User: How can a small protein grip a site made mostly of loops, where charged side chains and exposed backbone lie among scattered nonpolar patches? The target is a KOW domain-containing protein from Muribaculaceae, and the binder is a 69-residue minibinder.

Target sequence: MESTVQSLQWYAFRMSVRTPHEAQAIARREGFETYYALRKQLKDASYDTPTDEAFQDKPLLPSVIFVKCTEAFALKMQDSKKMWPYRMPGEKSLCPITQRDIDVFRTAVESGCRNLEVIDENLAMGDKVRVLDGIFKDQEGYIVKIRGDKRFVISIPGVVAIATIYIPKHLLAPIP

Starting binder sequence: GRRKRRLYADVYYKNGEPDPYAELYDPRRKKERVIPLEEAERRARVLSTKKIPLPNGFSMLFAVVEEEE

Folding the sequences together gives this model.
């Protein structure tokens, strides 16, 4: 037997498919884990009494799916024009994502924060910080000034950055 | 005078423990502010709530509250 075992790494893909269900199905048929980021959104701004039907899951990154797969699979998806993997800035190499980075990002999205905002990765990042208390205790991220407000930002380098909740300064510790 | 206004409040939980701050949204002014949870509980009267369970020990409390202007 001469098969080569490739490691599994997370990759982000831009999708050409019309629904994330199709992209997930393609990857899952090969046995690969997928992640499609959803946030909670109020369906109707006029709700006076919230019910189970008041909220819906809304895509945070509608055209992006994460797949834990081999490099060969990622290139196959590109060659068959199904999904396009993110690349290292300025190079042709794919941009693998560490398990730690995907877990941090996923934790932030799954926290239920409704005011999550995808931001331009080229914005000037402020201090790197660790959260000392609250729902993000022990998470690391950045403080970024966005439209005059300082926001706690979690980033997957080369792929995406999101602004999360307000965290007051006394609950933050700077880190190098 | 003493007018009352209706706000949306979000309190995020991890493992049953609330974040120390609440997010209050005023849909009329389209403004959000963040205050300590204890202060929000003192200042606002809860009209209704919905708690949304989430994975990994997270949950979110969404409330419609009333505050004097």
């Amino acid at each position: 037997m001469e098969s080569t075992v490739q490691s599994l790494q997370w990759y982000a893909f831009r999708m050409s498919v019309r629904t994330p269900h199709e992209a997930q199905a393609i990857a899952r048929r090969e046995g690969f884990e997928t992640y499609y980021a959803l946030r909670k959104q109020l369906k109707d701004a006029s709700y006076d009494t919230p019910t189970d039907e008041a909220f819906q899951d809304k895509p945070l990154l509608p055209s992006v799916i994460f797949v834990k797969c081999t490099e060969a699979f990622a290139l196959k998806m590109q060659d068959s024009k199904k999904m396009w993997p993110y690349r290292m800035p300025g190079e042709k190499s794919l941009c693998p994502i560490t398990q730690r980075d995907i877990d941090v990002f996923r934790t932030a999205v799954e926290s239920g924060c409704r005011n999550l905002e995808v931001i331009d990765e080229n914005l000037a990042m402020g201090d790197k910080v660790r959260v000392l208390d609250g729902i993000f205790k022990d998470q690391e991220g950045y403080i970024v000034k966005i439209r005059g407000d300082k926001r706690f930002v979690i980033s997957i380098p080369g792929v995406v950055a999101i602004a999360t909740i307000y965290i007051p300064k006394h609950l933050l510790a700077p880190i190098p | 005078g003493r007018r009352k206004r209706r706000l949306y409040a979000d309190v995020y939980y991890k493992n049953g423990e609330p974040d120390p701050y609440a997010e209050l949204y005023d849909p009329r002014r389209k403004k959000e502010r963040v205050i300590p949870l204890e202060e929000a509980e003192r200042r606002a009267r809860v009209l209704s709530t919905k708690k949304i369970p989430l994975p990994n020990g997270f949950s979110m409390l969404f409330a419609v509250v009333e505050e004097e202007e």

Model: Nonpolar patches need side chains that fit them, while polar groups need partners to replace the water they lose. This binder approaches the problem mainly with its strands. Every structure and outcome here is a computed prediction of binding, with nothing measured. Each round is compared with the parent sequence, the best design up to that point.

User: The binder's F58 lies against the target's T107, E110 and S111. What does F58Y do?

Model: It brings a large predicted loss, and the mutation is dropped. No reliable bound structure emerges. Since tyrosine adds only a hydroxyl, the ring may sit too snugly against this helix to admit an extra polar group.

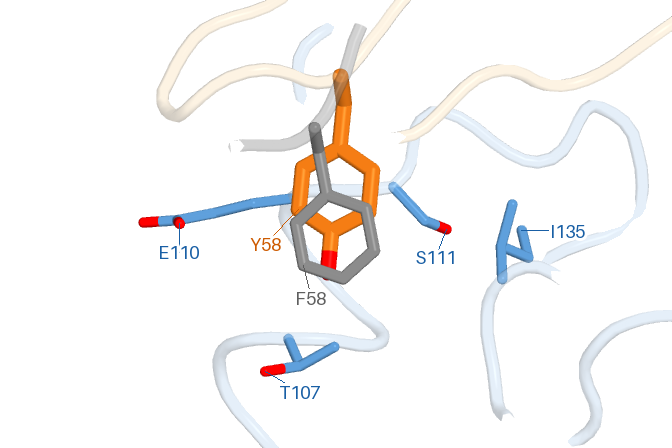
F58Y is shown with the target's T107, E110, S111 and I135, with the old side chain in gray, the new one in orange and target residues in blue. Only one of the repeated predictions is pictured each time, with dashes for its possible hydrogen bonds; the description keeps to bonds found in a majority of the models.

User: What about V34L, where the binder's valine touches the target's Y166?

Model: Predicted affinity falls, so valine stays. Leucine still meets Y166, and the contacts offer no explanation. Valine's beta-branched shape may simply suit the strand better.

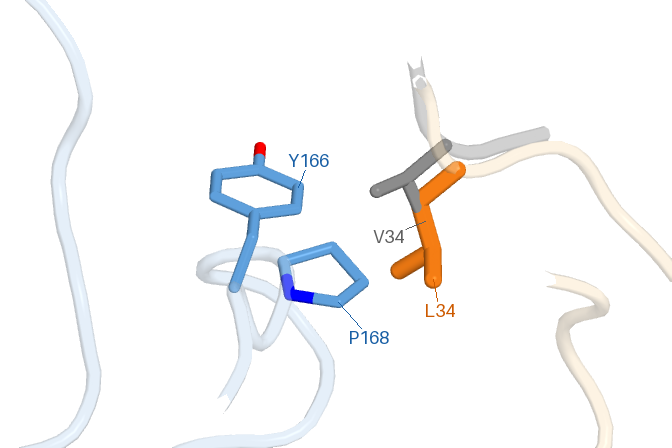
V34L is shown with the target's Y166 and P168.

User: The binder's M60 rests on the target's F55 and R114. How does M60F fare?

Model: It is computed to be favorable and enters the parent sequence. Phenylalanine keeps both partners and also reaches the target's K40 and G112. A broad, rigid ring probably covers this aromatic and cationic patch better than flexible methionine.

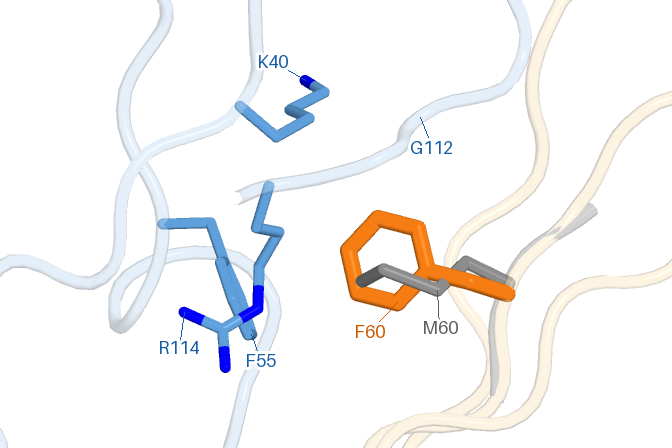
M60F is shown with the target's K40, F55, G112 and R114.

User: N56, in a binder loop, hydrogen-bonds to the target's E110. What happens with N56R?

Model: Predicted binding is essentially unchanged, and the parent sequence keeps asparagine. Arginine forms a salt bridge with E110 but also comes near the target's positive R106, so attraction and repulsion may cancel.

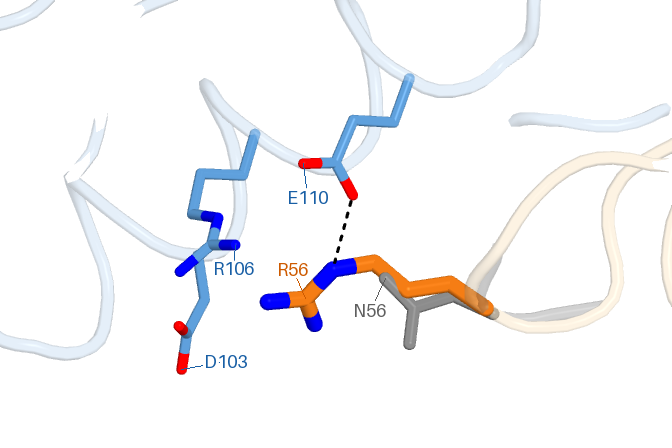
N56R is shown with the target's D103, R106 and E110.

User: The binder's D19 hydrogen-bonds to the backbone of the target's I135. And D19N?

Model: The calculation disfavors it, so aspartate remains. Asparagine keeps a hydrogen bond to that backbone and also packs against I135, which leaves the result unexplained by its contacts. The charged carboxylate may make the stronger bond or hold the binder's loop in shape.

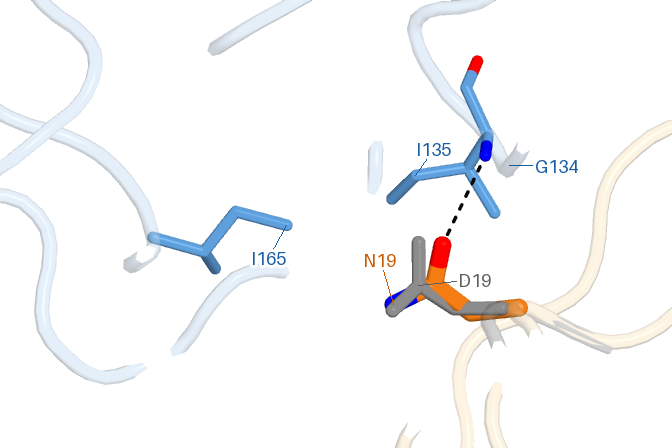
D19N is shown with the target's G134, I135 and I165.

User: D10F replaces a binder aspartate that forms a salt bridge with the target's R114. What follows?

Model: Predicted affinity rises, and F10 is carried forward alongside F60. The ring packs against the target's F55 and R114, while the binder's E23 takes over the salt bridge. Arginine can stack against aromatic rings, so the binder plausibly gains packing while still pairing the charge.

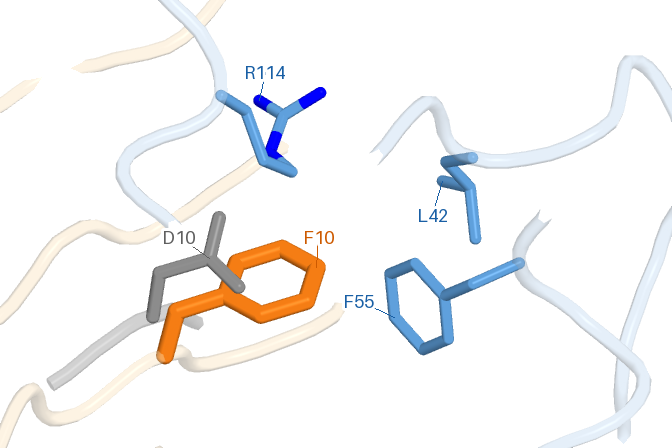
D10F is shown with the target's L42, F55 and R114.

User: With the binder's F10 now against the target's F55 and R114, what does F10L do?

Model: This mutation is predicted to diminish binding, and phenylalanine is retained. Leucine touches R114 but no longer reaches F55. That suggests the position needs the reach or flat face of a ring as well as nonpolar character.

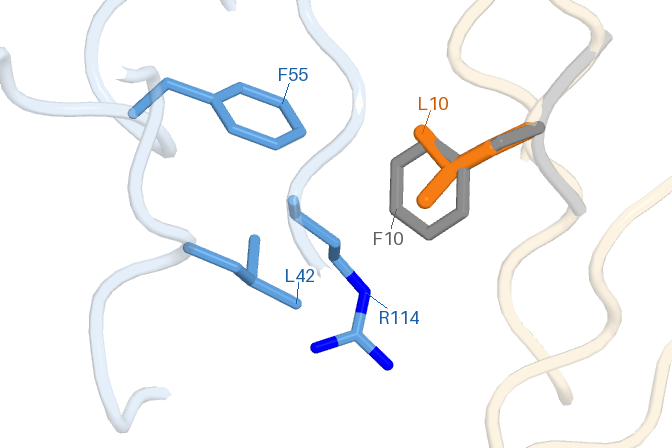
F10L is shown with the target's L42, F55 and R114.

User: The binder's A63 only grazes the target's P50. How about A63L?

Model: The result is a predicted loss, so alanine stays. Leucine makes no consistent target contact, and the binder's K50 loses its packing against the target's D52. The added bulk may disturb neighboring residues, though the cause is uncertain.

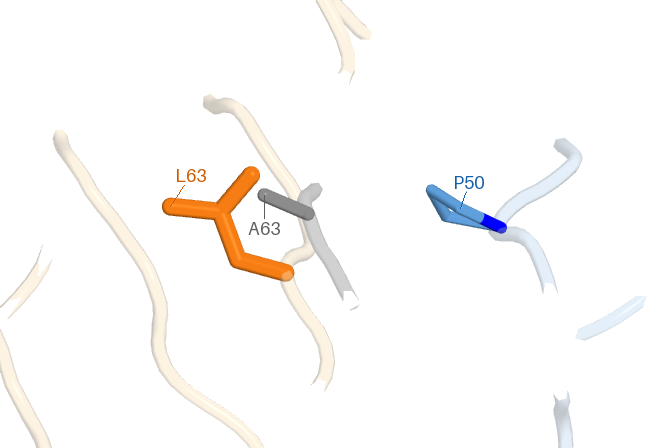
A63L is shown with the target's P50.

User: What about F10V+Y12I+D19L? The binder's F10 contacts the target's F55 and R114, Y12 lies against G112, C113 and I135, and D19 bonds to the I135 backbone.

Model: Predicted affinity falls sharply, and all three are discarded. The complex has no dependable modelled structure. Losing two rings and a hydrogen-bonding group probably strips away too much, but no single mutation can be blamed.

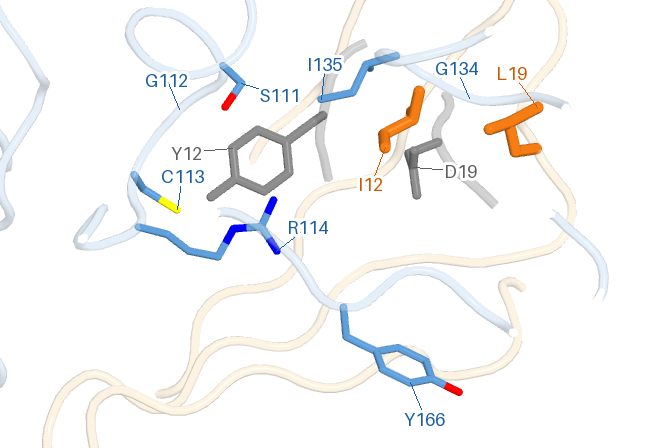
Y12I and D19L are shown with the target's S111, G112, C113, R114, G134, I135 and Y166.

User: Consider A44V+I52Y+N56R. The binder's A44 has no steady target contact, I52 touches the target's D52, and N56 hydrogen-bonds to E110. How do they fare together?

Model: The combination is predicted to boost binding, and all three join the parent sequence. The binder's Y52 packs against the target's T51 and F55 and hydrogen-bonds to the T51 backbone. R56 again pairs with E110 near R106, while V44 still makes no steady contact.

Tyrosine is a plausible contributor, offering a ring for packing and a hydroxyl for exposed backbone, and N56R alone is neutral in the earlier parent sequence. However, no round separates I52Y from A44V, so the credit belongs to the set.

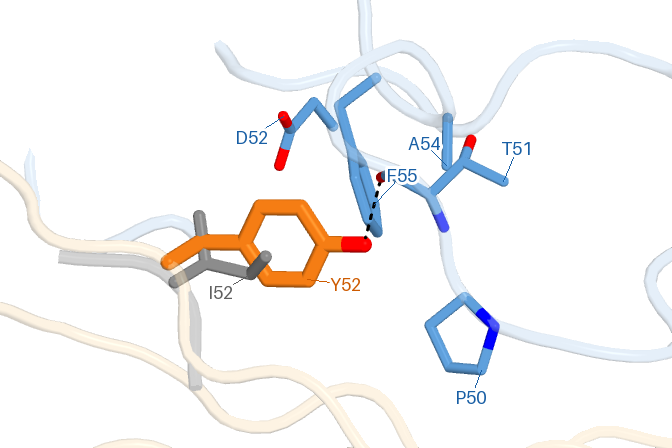
I52Y is shown with the target's P50, T51, D52, A54 and F55.

User: The binder's T49 just brushes the target's P50. What does T49S do?

Model: The calculation finds little difference, and threonine is kept. Serine makes the same marginal contact, so the missing methyl group probably contributes little to the interface.

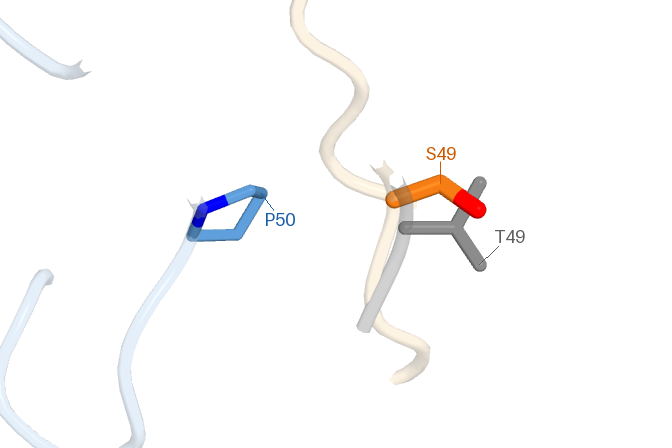
T49S is shown with the target's P50.

User: The binder's Y13 makes only glancing contact with the target's I135. And Y13P?

Model: It is computed to be unfavorable and is left out. Proline grazes the target's S111 and I135, but nearby binder residues lose contacts: Y12 its hydrogen bond to the R114 backbone, K14 its packing on I135, and P20 its packing on G134. Proline lacks a backbone NH and has restricted angles, so it likely distorts the strand that positions them.

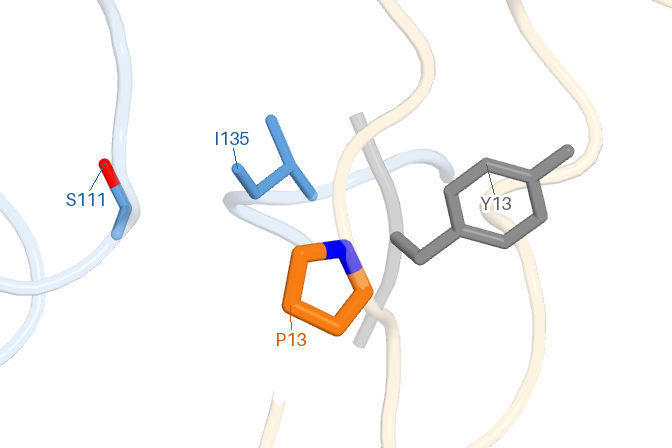
Y13P is shown with the target's S111 and I135.

User: The binder's Y8 packs against the target's L42 and Y47 and hydrogen-bonds to the Y47 backbone. What happens with Y8F?

Model: Predicted affinity falls, so tyrosine remains. Phenylalanine keeps L42 but loses both the bond and the packing with Y47. The hydroxyl appears to fasten the ring to this target loop.

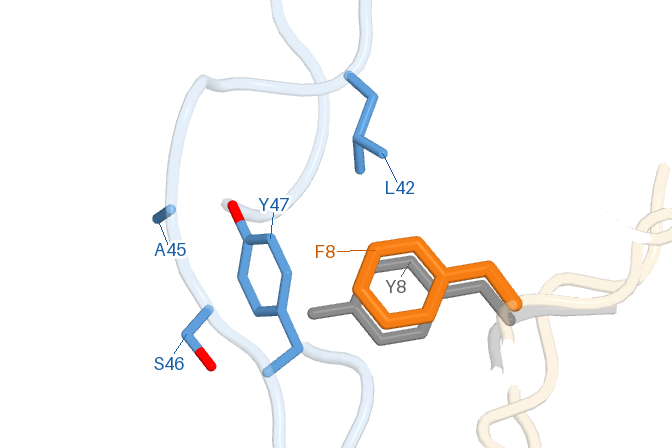
Y8F is shown with the target's L42, A45, S46 and Y47.

User: How about S48D+L54M+V64F? The binder's S48 bonds to the backbone of the target's D48 and touches its T49. The binder's L54 meets the target's K40, and V64 lies along the target's loop from Y47 to P50.

Model: The calculation strongly disfavors this set, and none of it is kept. No trustworthy bound structure results. The new aspartate might repel the target's D48, or phenylalanine might crowd the loop, but neither effect can be separated from the other or from L54M.

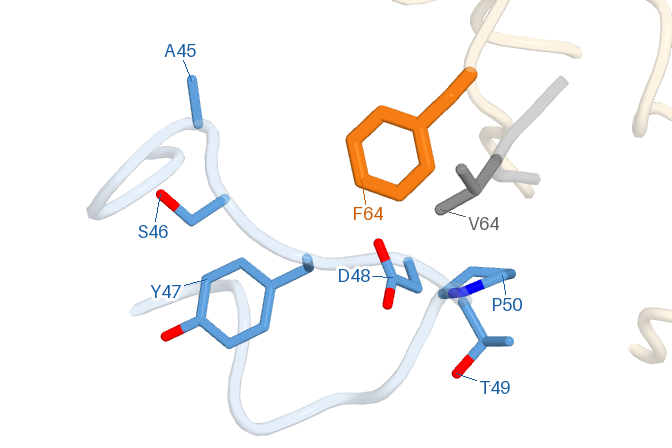
V64F is shown with the target's A45, S46, Y47, D48, T49 and P50.

User: The binder's K50 runs along the target's P50, T51 and D52, forming a salt bridge with D52. What does K50F do?

Model: It gives a predicted loss, and lysine stays. The ring packs against the same three residues but cannot pair with the charge. The binder's Y52 also trades its bond to the target's T51 backbone for one to K40. Lysine probably fits because it supplies both a nonpolar stem and a positive tip.

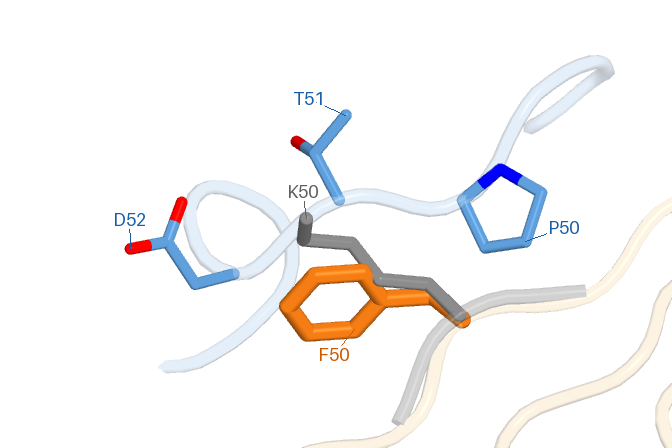
K50F is shown with the target's P50, T51 and D52.

User: And R6E+D19I+K50Y? The binder's R6 and K50 form salt bridges with the target's D48 and D52, respectively, while D19 bonds to the I135 backbone and packs against that residue.

Model: These are predicted to diminish binding greatly, so the parent sequence stands. The binder's E6 puts a negative charge near the target's D48. I19 touches G134 and I135 without the hydrogen bond, and Y50 keeps lysine's packing without its salt bridge. Losing three polar links while adding a repulsion plausibly explains the result, though each mutation's share is unknown.

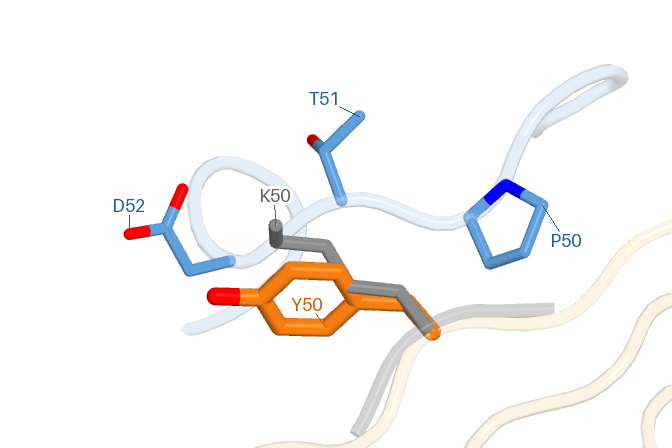
K50Y is shown with the target's P50, T51 and D52.

User: Which design comes out best overall?

Model: It is the one carrying D10F+A44V+I52Y+N56R+M60F, which shows a large predicted gain over the start and has a confidently modelled interface.

Its sequence is: GRRKRRLYAFVYYKNGEPDPYAELYDPRRKKERVIPLEEAERRVRVLSTKKYPLPRGFSFLFAVVEEEE

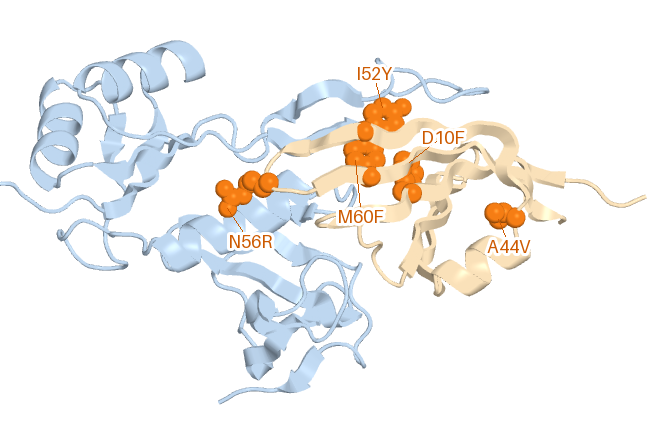
The whole final complex is shown with the target in pale blue, the binder in pale orange and the side chains that differ from the start as orange spheres.

User: So what does this target want from a binder?

Model: The predictions favor aromatic rings around the target's F55 and R114, especially phenylalanine at binder positions 10 and 60, with E23 pairing with the arginine. The binder's F62 and Y52 also contact F55, although Y52 is favored only as part of a set. Elsewhere the choice of ring is specific: tyrosine at binder position 8 to reach the target's Y47 backbone, and phenylalanine at 58 against the target's helix.

Around those rings, the predictions favor keeping the polar links. The binder's K50 pairs with the target's D52, and D19 bonds to the I135 backbone. R6 pairs with the target's D48 and Y12 bonds to its R114 backbone, though neither is changed alone. Binder positions 49 and 56 tolerate the substitutions tried.

The calculations argue against leucine at binder positions 10, 34 and 63, proline at strand position 13, and giving up the charge at 19 or 50. Exchanging a salt bridge for a ring is favored at position 10, where the ring reaches a new partner and a neighbor takes over the charge pairing, and disfavored at 50, where neither happens.